# Nanobody substitutions against a Pseudomonas DUF1795 protein

The site on this DUF1795 domain-containing protein from Pseudomonas mixes exposed aromatic and aliphatic side chains with amides and charges, mostly on helices. A binder has to cover the greasy surface without stranding the polar groups beside it. Nothing here was made or assayed; all structures and binding effects were computed.

Target sequence: MSDNDRLKSRITFKSSEFFTFPETDEHYRATVKLTPSRLIRVTLSDFKASFTTQQVYEIATGLINAVISSFDHNHSKPDKSKVQSAHDHWTALILRHNPFGSHQTSDLLHVVSTGRNFLMEGALLDPEPMVEFGDGEEPIYEFQIRLDGQYVIMSFGWVSWSLRRSEAQWLAEQLWTAVFLATKPKAQINQERAKGVCAI

Starting nanobody (VHH): QVQLVETGGGLVQAGGSLRLSCAASGNTFGIFIMGWFRQAPGKQRELVAAIFSGGTTIYADSVKGRFTISRDNTKGSVYLQMNSLKPEDTAVYYCAALQFNYNYNAETYWGRGTQVTVSS

The two are predicted to dock like this:
């Protein structure tokens, strides 16, 4: 194994779990992978897409808030200032560094309602699509996270995934972990390269 | 509101071990991640280790292999087992928690910190 292969394995990340289709109890594999290009690949059965660290951070935040909201009996409108506060708290305090800029919020995803009627929606660009898109079609998914009773429904275009709370939480944790690993500060990456620790 | 209380700091010789504990109390629903940060004199506060509510763990490169973070979900407590301690590990260690609330909001809570001193 070359030194570059060892360094690549140190900075890459892959995590998998079996999820269950609620209607049939059949299993399917969910996978989160950090690629060498520092995109985060999500695989749910036959669905495969790659997203930026900021897109994934917003997906992960939406999933965990949906799980929390599934326990709430109330319906309320979101406060945009609190959405920005959540991003700042995560990135400034836990991630140590925010490659999105500490002040960026995604205009692509937004929370429409909270509580038992939780809904987050927008559009996600896949910058490195693994599936063929039609001629002239951009690799953009109409994206949604919503609740249906105890299930968290996550949709990419026409395909929807009914996630149990535990599945949604697991996915959020792996996505957040991939973001953390992908967002090492540039100065730290250069030091690691100089020491032969990191190949990126 | 969430209150975090650290215990277990102290003075130890290089190569020794310490176990830090952090107890969370108050309204703890929605705590997604807990962890440990440290701050040495004249330096910025840095992440040491974190654990998600579902058990996933993250470590700073400088402590990987020497420190182990764990969680007791029934007590809401987080522990940091620190082995093979070095003088460079001398710092005030802070427990932190990130709580997500309804309405797509989050807050971070900090403990008061506990001193760890590693003598050569």
């Amino acid at each position: 194994m070359s030194d570059n292969d060892r360094l690549k394995s140190r900075i890459t990340f892959k995590s998998s779990e079996f999820f269950t289709f609620p209607e049939t109890d059949e299993h399917y594999r969910a996978t989160v992978k950090l690629t060498p290009s520092r995109l985060i690949r999500v695989t749910l059965s036959d669905f495969k897409a790659s997203f930026t660290t900021q897109q994934v951070y917003e997906i992960a935040t939406g999933l965990i808030n949906a799980v929390i909201s599934s326990f709430d009996h109330n319906h309320s409108k979101p406060d945009k200032s609190k959405v920005q506060s959540a991003h700042d708290h995560w990135t400034a305090l836990i991630l140590r560094h925010n490659p999105f800029g500490s002040h960026q919020t995604s205009d692509l995803l937004h929370v429409v309602s909270t509580g038992r009627n939780f809904l987050m929606e927008g559009a996600l660009l896949d910058p490195e699509p693994m599936v063929e898109f039609g001629d002239g079609e951009e690799p953009i998914y109409e994206f949604q996270i919503r609740l249906d009773g105890q299930y968290v429904i996550m949709s990419f275009g026409w395909v929807s995934w009914s996630l149990r709370r535990s599945e949604a939480q697991w996915l959020a944790e792996q996505l957040w972990t991939a973001v953390f690993l992908a967002t090492k500060p540039k100065a730290q990456i250069n030091q690691e390269r100089a020491k032969g620790v990191c190949a990126i | 509101q969430v209150q975090l209380v650290e215990t277990g700091g102290g003075l130890v010789q290089a190569g020794g071990s310490l176990r830090l504990s952090c107890a969370a109390s108050g309204n703890t629903f929605g705590i997604f991640i807990m962890g440990w940060f440290r701050q040495a004199p004249g330096k910025q506060r840095e992440l040491v280790a974190a654990i998600f509510s579902g058990g996933t763990t993250i470590y700073a490169d400088s402590v990987k292999g020497r420190f182990t973070i764990s969680r007791d979900n029934t007590k809401g407590s987080v522990y940091l087992q620190m082995n093979s301690l070095k003088p460079e590990d001398t710092a005030v260690y802070y427990c932190a928690a990130l709580q997500f609330n309804y309405n797509y909001n989050a807050e971070t809570y900090w403990g008061r910190g506990t001193q760890v001193t590693v003598s050569s």

Numbering runs sequentially along each chain, without an antibody scheme. Each variant was built on and compared with the working design, the best one up to that point.

## N101W+Y102G

In CDR3, N101 grazed target N65, while Y102 rested against target I68 and D72. The calculation favored this pair, and it became the working design. W101 made only light contact with target I68 and S76, but the backbone of G102 hydrogen-bonded to N65. Glycine's flexibility may have let the loop settle against the helix, although the two effects were not separated.

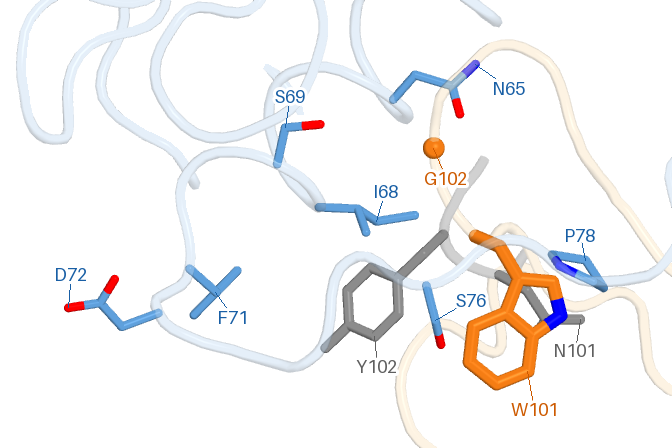
N101W+Y102G near target N65, I68, D72 and S76, with old side chains gray, new ones orange and target residues blue. Each close-up shows one of several predicted models, with close polar atoms joined by dashes; only those that persist from model to model count as bonds in the text.

## Y104M+A106S

Y104 of CDR3 lay against target T61, N65, V111 and M120, and A106 brushed K82, V83, A86 and H87. Predicted affinity was essentially unchanged, so the working design stood. M104 lost M120 but added a backbone hydrogen bond to N65, and S106 hydrogen-bonded to H87. These gains may only have offset the lost packing.

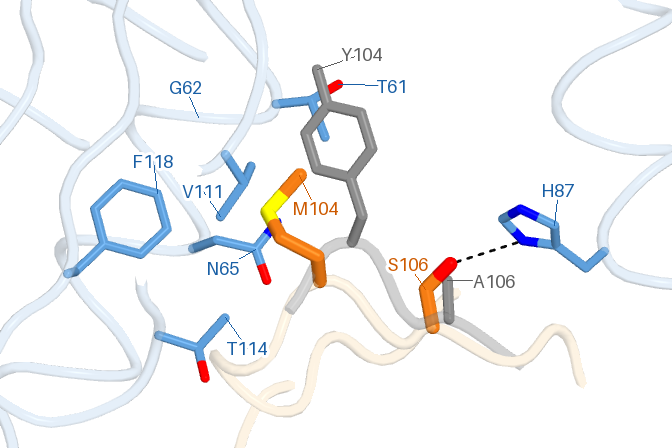
Y104M+A106S with target T61, N65, H87 and V111.

## F29T+F32M

These CDR1 phenylalanines covered separate target patches: F29 met I68, F71 and H73, and F32 met I64, E173 and W176. Replacing both was predicted to be severely damaging. No reliable binding geometry emerged, perhaps because neither replacement offers a broad, rigid face.

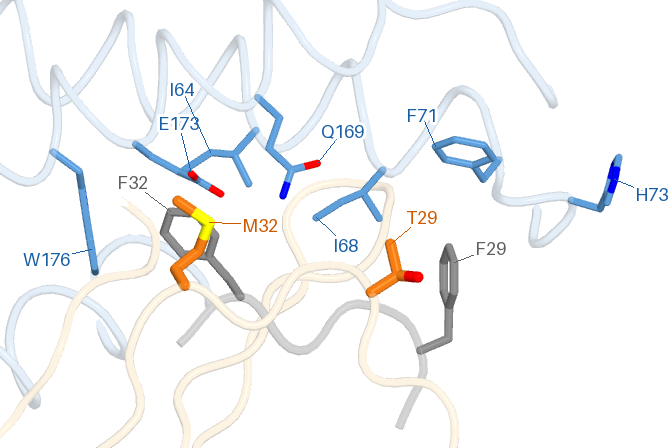
F29T+F32M with target I64, I68, F71, H73 and W176.

## F32M+N103E

Here the substitution of F32, on target I64, E173 and W176, was joined by one at CDR3 N103, which touched target T114. Predicted affinity fell sharply, and the model could not place the binder with confidence. A second failure with F32M cast suspicion on losing that ring, without clearing the glutamate.

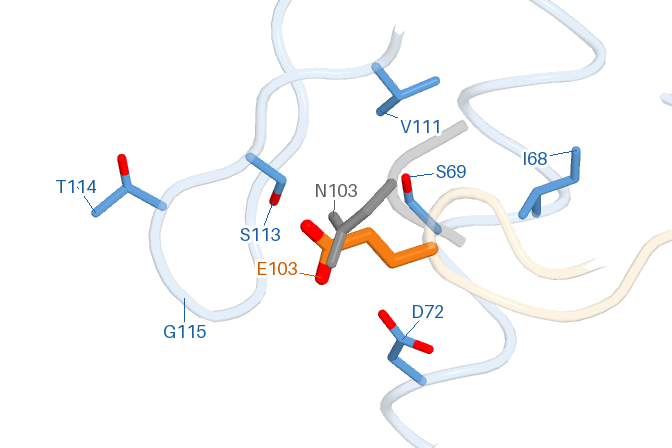
N103E near target S69, D72, V111 and T114.

## A96V+Y104N

A96, at the base of CDR3, sat against target W90, and Y104 spanned target T61, N65, V111 and M120. The pair was predicted to be tolerated, with no real gain, and was not kept. V96 only skimmed W90, and N104 retained packing with V111 alone. The tyrosine ring therefore seemed dispensable.

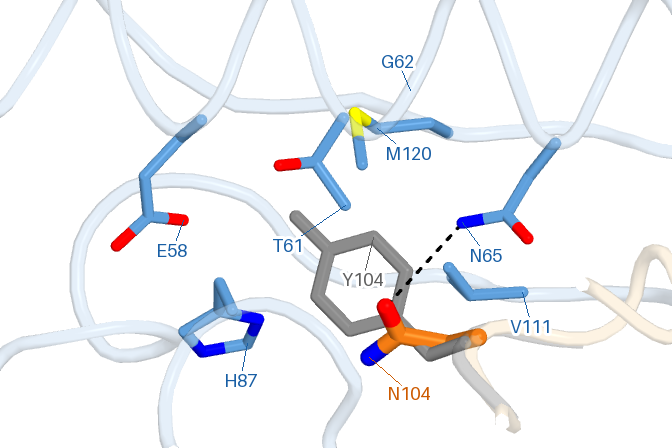
Y104N with target T61, N65, V111 and M120.

## F100Y+Y104M

In the working design, F100 of CDR3 touched target I64 and W176, while Y104 still occupied the T61, N65, V111 and M120 patch. Predicted affinity rose, and both substitutions were carried forward. Y100 lay along target T61, I64, N65 and I68. M104 kept the tyrosine's partners and added a backbone hydrogen bond to N65. Since Y104M had been neutral alongside A106S, F100Y may have supplied the gain, but neither was tried alone.

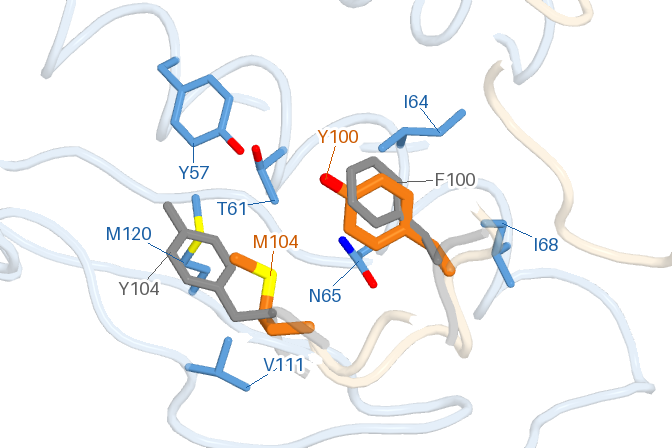
F100Y+Y104M with target T61, I64, N65, I68, V111 and M120.

## I33L+G55D

I33 of CDR1 contacted target W90 and W176, and G55 of CDR2 lay at the edge of target E173. This variant was disfavored by the calculation and dropped. L33 kept W90 but traded W176 for I94, while D55 remained marginally in contact with E173. Lost tryptophan packing or repulsion between the carboxylates could explain the decline.

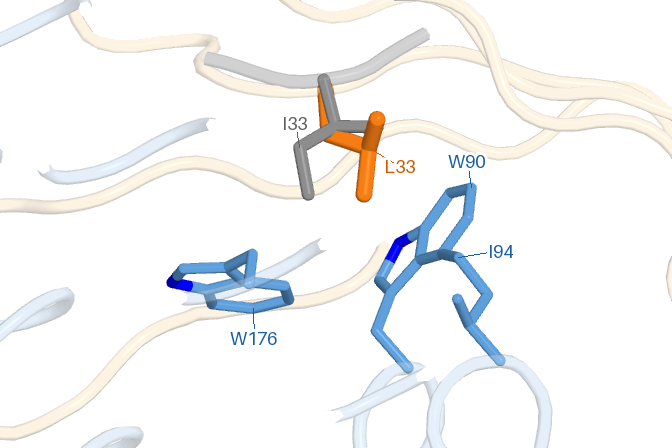
I33L with target W90, I94 and W176.

## F29I+G54R

F29 rested on target F71 and H73, and the backbone of CDR2 G54 hydrogen-bonded to target E173. The predicted effect was strongly negative, with no dependable model of the complex. Arginine might seem suited to a nearby glutamate, but it could have disturbed the glycine's backbone bond. Isoleucine also removed an aromatic contact.

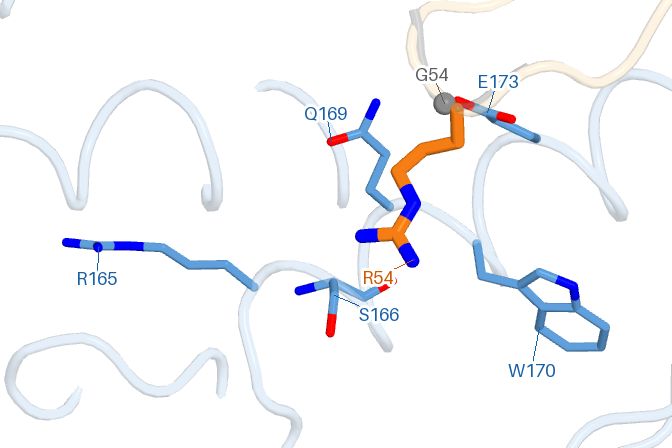
G54R overlaid on the earlier design's pose, near target R165, Q169 and E173.

## F29Y+I58T

F29, against target F71 and H73, was changed together with CDR2 I58, which covered target T177 and F180. The calculation strongly disfavored the combination and found no convincing pose. Tyrosine preserved the ring, so lost aromaticity cannot explain every failure involving position 29. Both substitutions put hydroxyls into largely nonpolar contacts, which may have been costly.

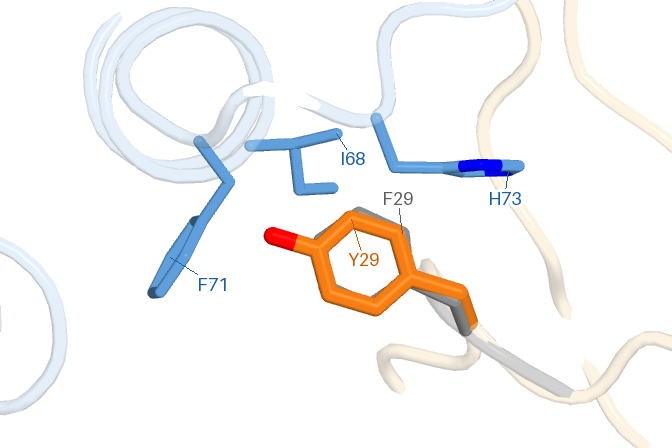
F29Y overlaid on the earlier design's pose, with target I68, F71 and H73.

## G55R+Y59F

Both CDR2 residues were peripheral, G55 just reaching target E173 and Y59 just reaching target F180. Predicted affinity dropped steeply, and the binder's placement became uncertain. Such slight contacts do not explain the loss; the CDR2 turn may need glycine's backbone freedom.

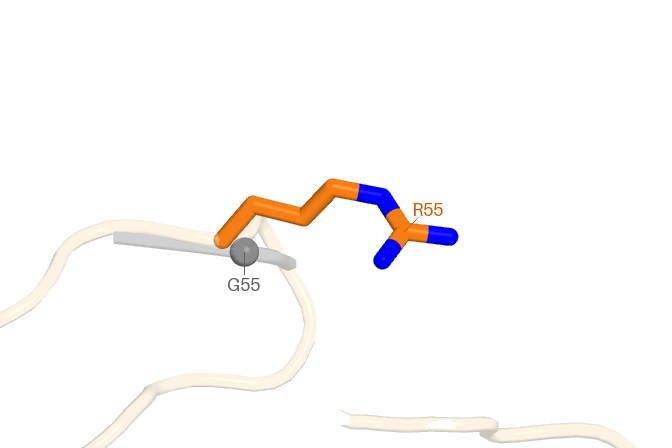
G55R overlaid on the earlier design's pose, with no target residue near enough to draw.

## G55R+E107I

G55, beside target E173, was replaced along with CDR3 E107, which grazed target A86. This pair was predicted to be highly damaging and yielded no trustworthy pose. Every variant lacking G55 had now lost ground, consistent with a structural role for that glycine.

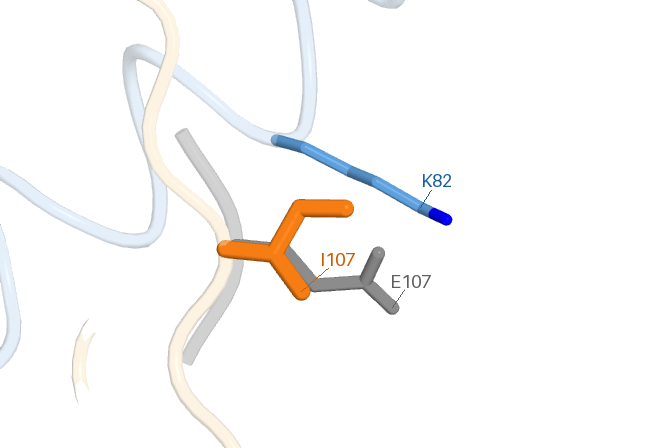
E107I overlaid on the earlier design's pose, near target K82.

## F52Y+S53N

In CDR2, F52 pressed against target E173 and W176, and S53 hydrogen-bonded to target Q169. Though chemically conservative, the substitutions had a large negative predicted effect. No pose was well supported. A tight fit here might leave little room for an added hydroxyl or a longer polar side chain.

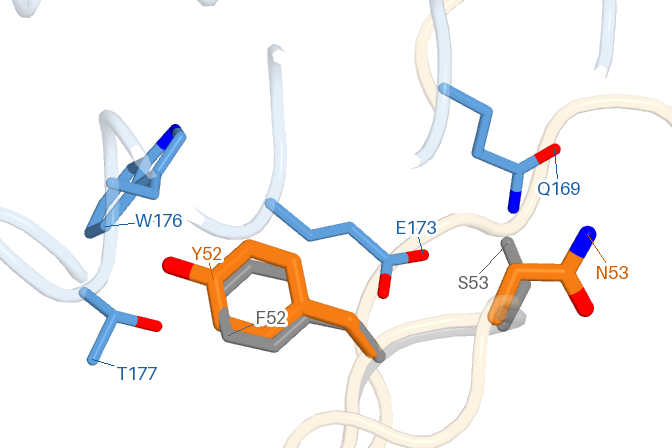
F52Y+S53N overlaid on the earlier design's pose, with target Q169, E173, W176 and T177.

## F32N+G102A

F32 covered target I64, E173 and W176, while the G102 backbone hydrogen-bonded to target N65 and S69. Predicted affinity fell heavily, leaving no credible complex. Asparagine would cover the nonpolar patch poorly, and even a methyl group at 102 might hinder the loop's close approach.

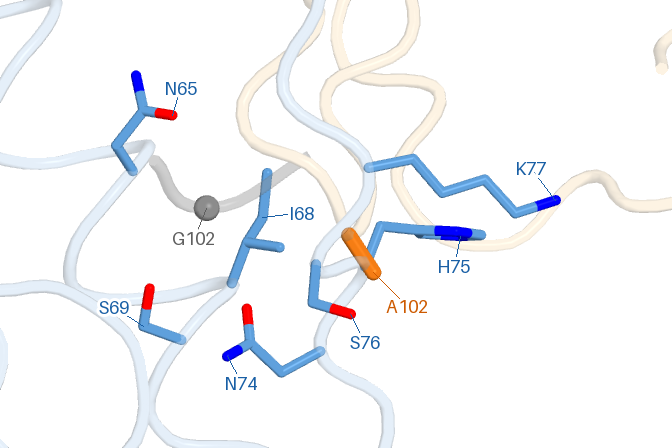
G102A overlaid on the earlier design's pose, near target N65, I68 and S69.

## M34F+F52Y

M34, in CDR1, had only glancing contact with target W90, whereas F52 lay on target E173 and W176. The variant was strongly disfavored by the calculation, which could not settle on a pose. F52Y was again a suspect, though phenylalanine at the usually inward-facing position 34 could have strained the nanobody's core.

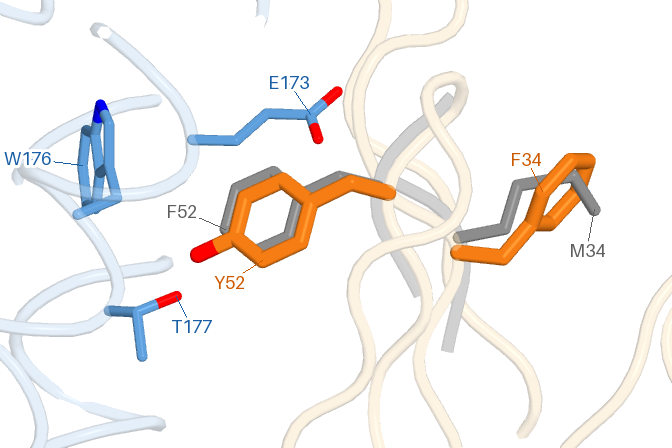
M34F+F52Y, with target E173, W176 and T177 drawn.

## G102L+E107T

G102 supplied backbone hydrogen bonds to target N65 and S69, and E107 brushed target A86. The predicted effect was large and negative. L102 packed against S69 without those bonds, and T107 made faint contact with target P78, V83 and A86. Extra CDR1 packing appeared but evidently did not compensate, suggesting that backbone access matters more than bulk at 102.

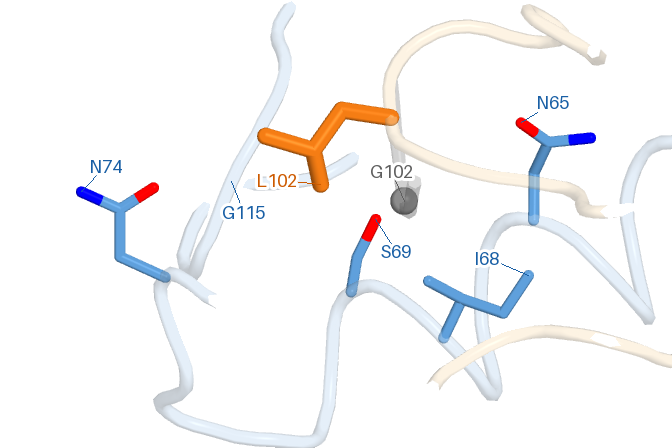
G102L near target N65, I68 and S69.

## N103D+N105S

In CDR3, N103 touched target T114, and N105 lay against target D79 and V83. The pair was predicted to be advantageous and entered the working design. D103 kept T114, formed a salt bridge with target K77 and made a backbone hydrogen bond to N65. S105 also hydrogen-bonded to K77. Elsewhere, binder W101 packed against target S76, and binder D61 paired with target K184. Joint engagement of K77 plausibly drove the gain. The earlier N103E had been paired with F32M, so it said little about charge here.

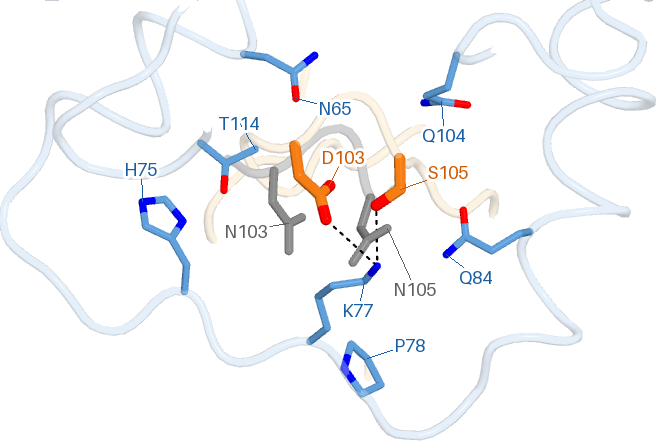
N103D+N105S with target N65, K77, P78 and T114.

## F32L+Y100T

F32 contacted target I64, A172, E173 and W176, and Y100 lined target T61, I64, N65 and I68. Predicted affinity fell markedly, and the variant was set aside. L32 touched I64 and I68 but lost the helix bearing W176, while T100 exchanged the ring's packing for a hydrogen bond to N65. Binder I33 also lost W176. The smaller side chains probably left this central surface underfilled.

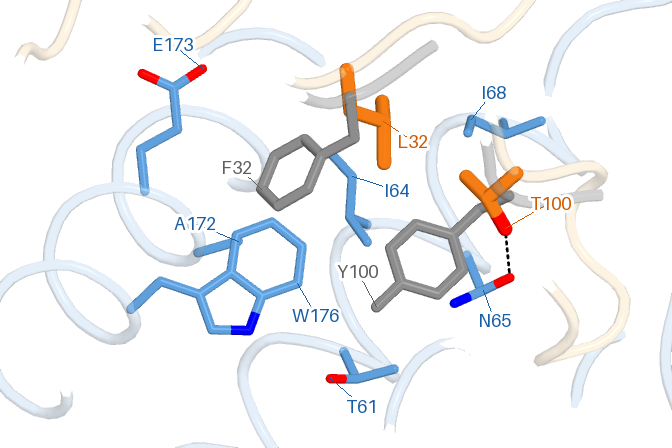
F32L+Y100T with target T61, I64, N65, I68, E173 and W176.

## The resulting design

The best design carried F100Y+N101W+Y102G+N103D+Y104M+N105S, all in CDR3. The calculation favored it by a wide margin over the start and modelled its interface with confidence.

Final sequence: QVQLVETGGGLVQAGGSLRLSCAASGNTFGIFIMGWFRQAPGKQRELVAAIFSGGTTIYADSVKGRFTISRDNTKGSVYLQMNSLKPEDTAVYYCAALQYWGDMSAETYWGRGTQVTVSS

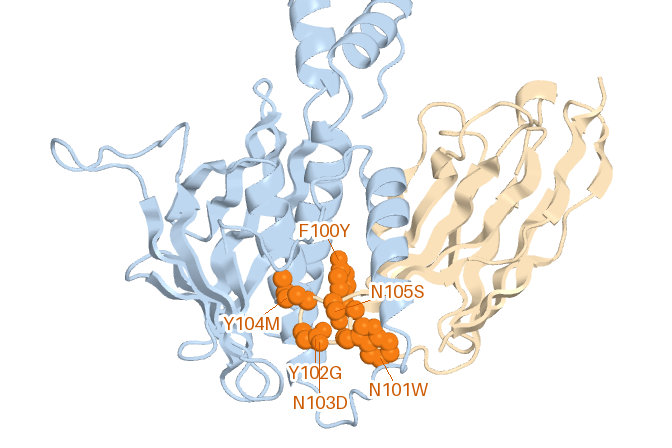
The final complex, with the target pale blue, the binder pale orange and side chains that differ from the start as orange spheres.

## What this target wants

The predictions favor nonpolar coverage of the target's helices. Binder F32 and F52 flanked target W176, I33 spanned W90 and W176, F29 covered I68 and F71, and I58 covered T177 and F180. Framework F37, L47 and W110 extended this surface over target W90, L93, I94 and F180, though they were never varied. Binder S53, G54 and T56 satisfied target Q169, E173 and Q174 with hydrogen bonds.

In CDR3, the predictions favor an aromatic ring at 100, glycine at 102 for backbone bonds to target N65 and S69, and aspartate at 103 with serine at 105 to engage target K77. W101 packed on target S76, K77 and P78. Position 104 appeared permissive, with methionine fitting against target V111 and M120.

The calculations argue against replacing F29, F32 or F52, even conservatively, and against adding side chains at G54, G55 or G102. Because substitutions always came in pairs, these preferences are inferences, firmest where a position fared poorly with different partners.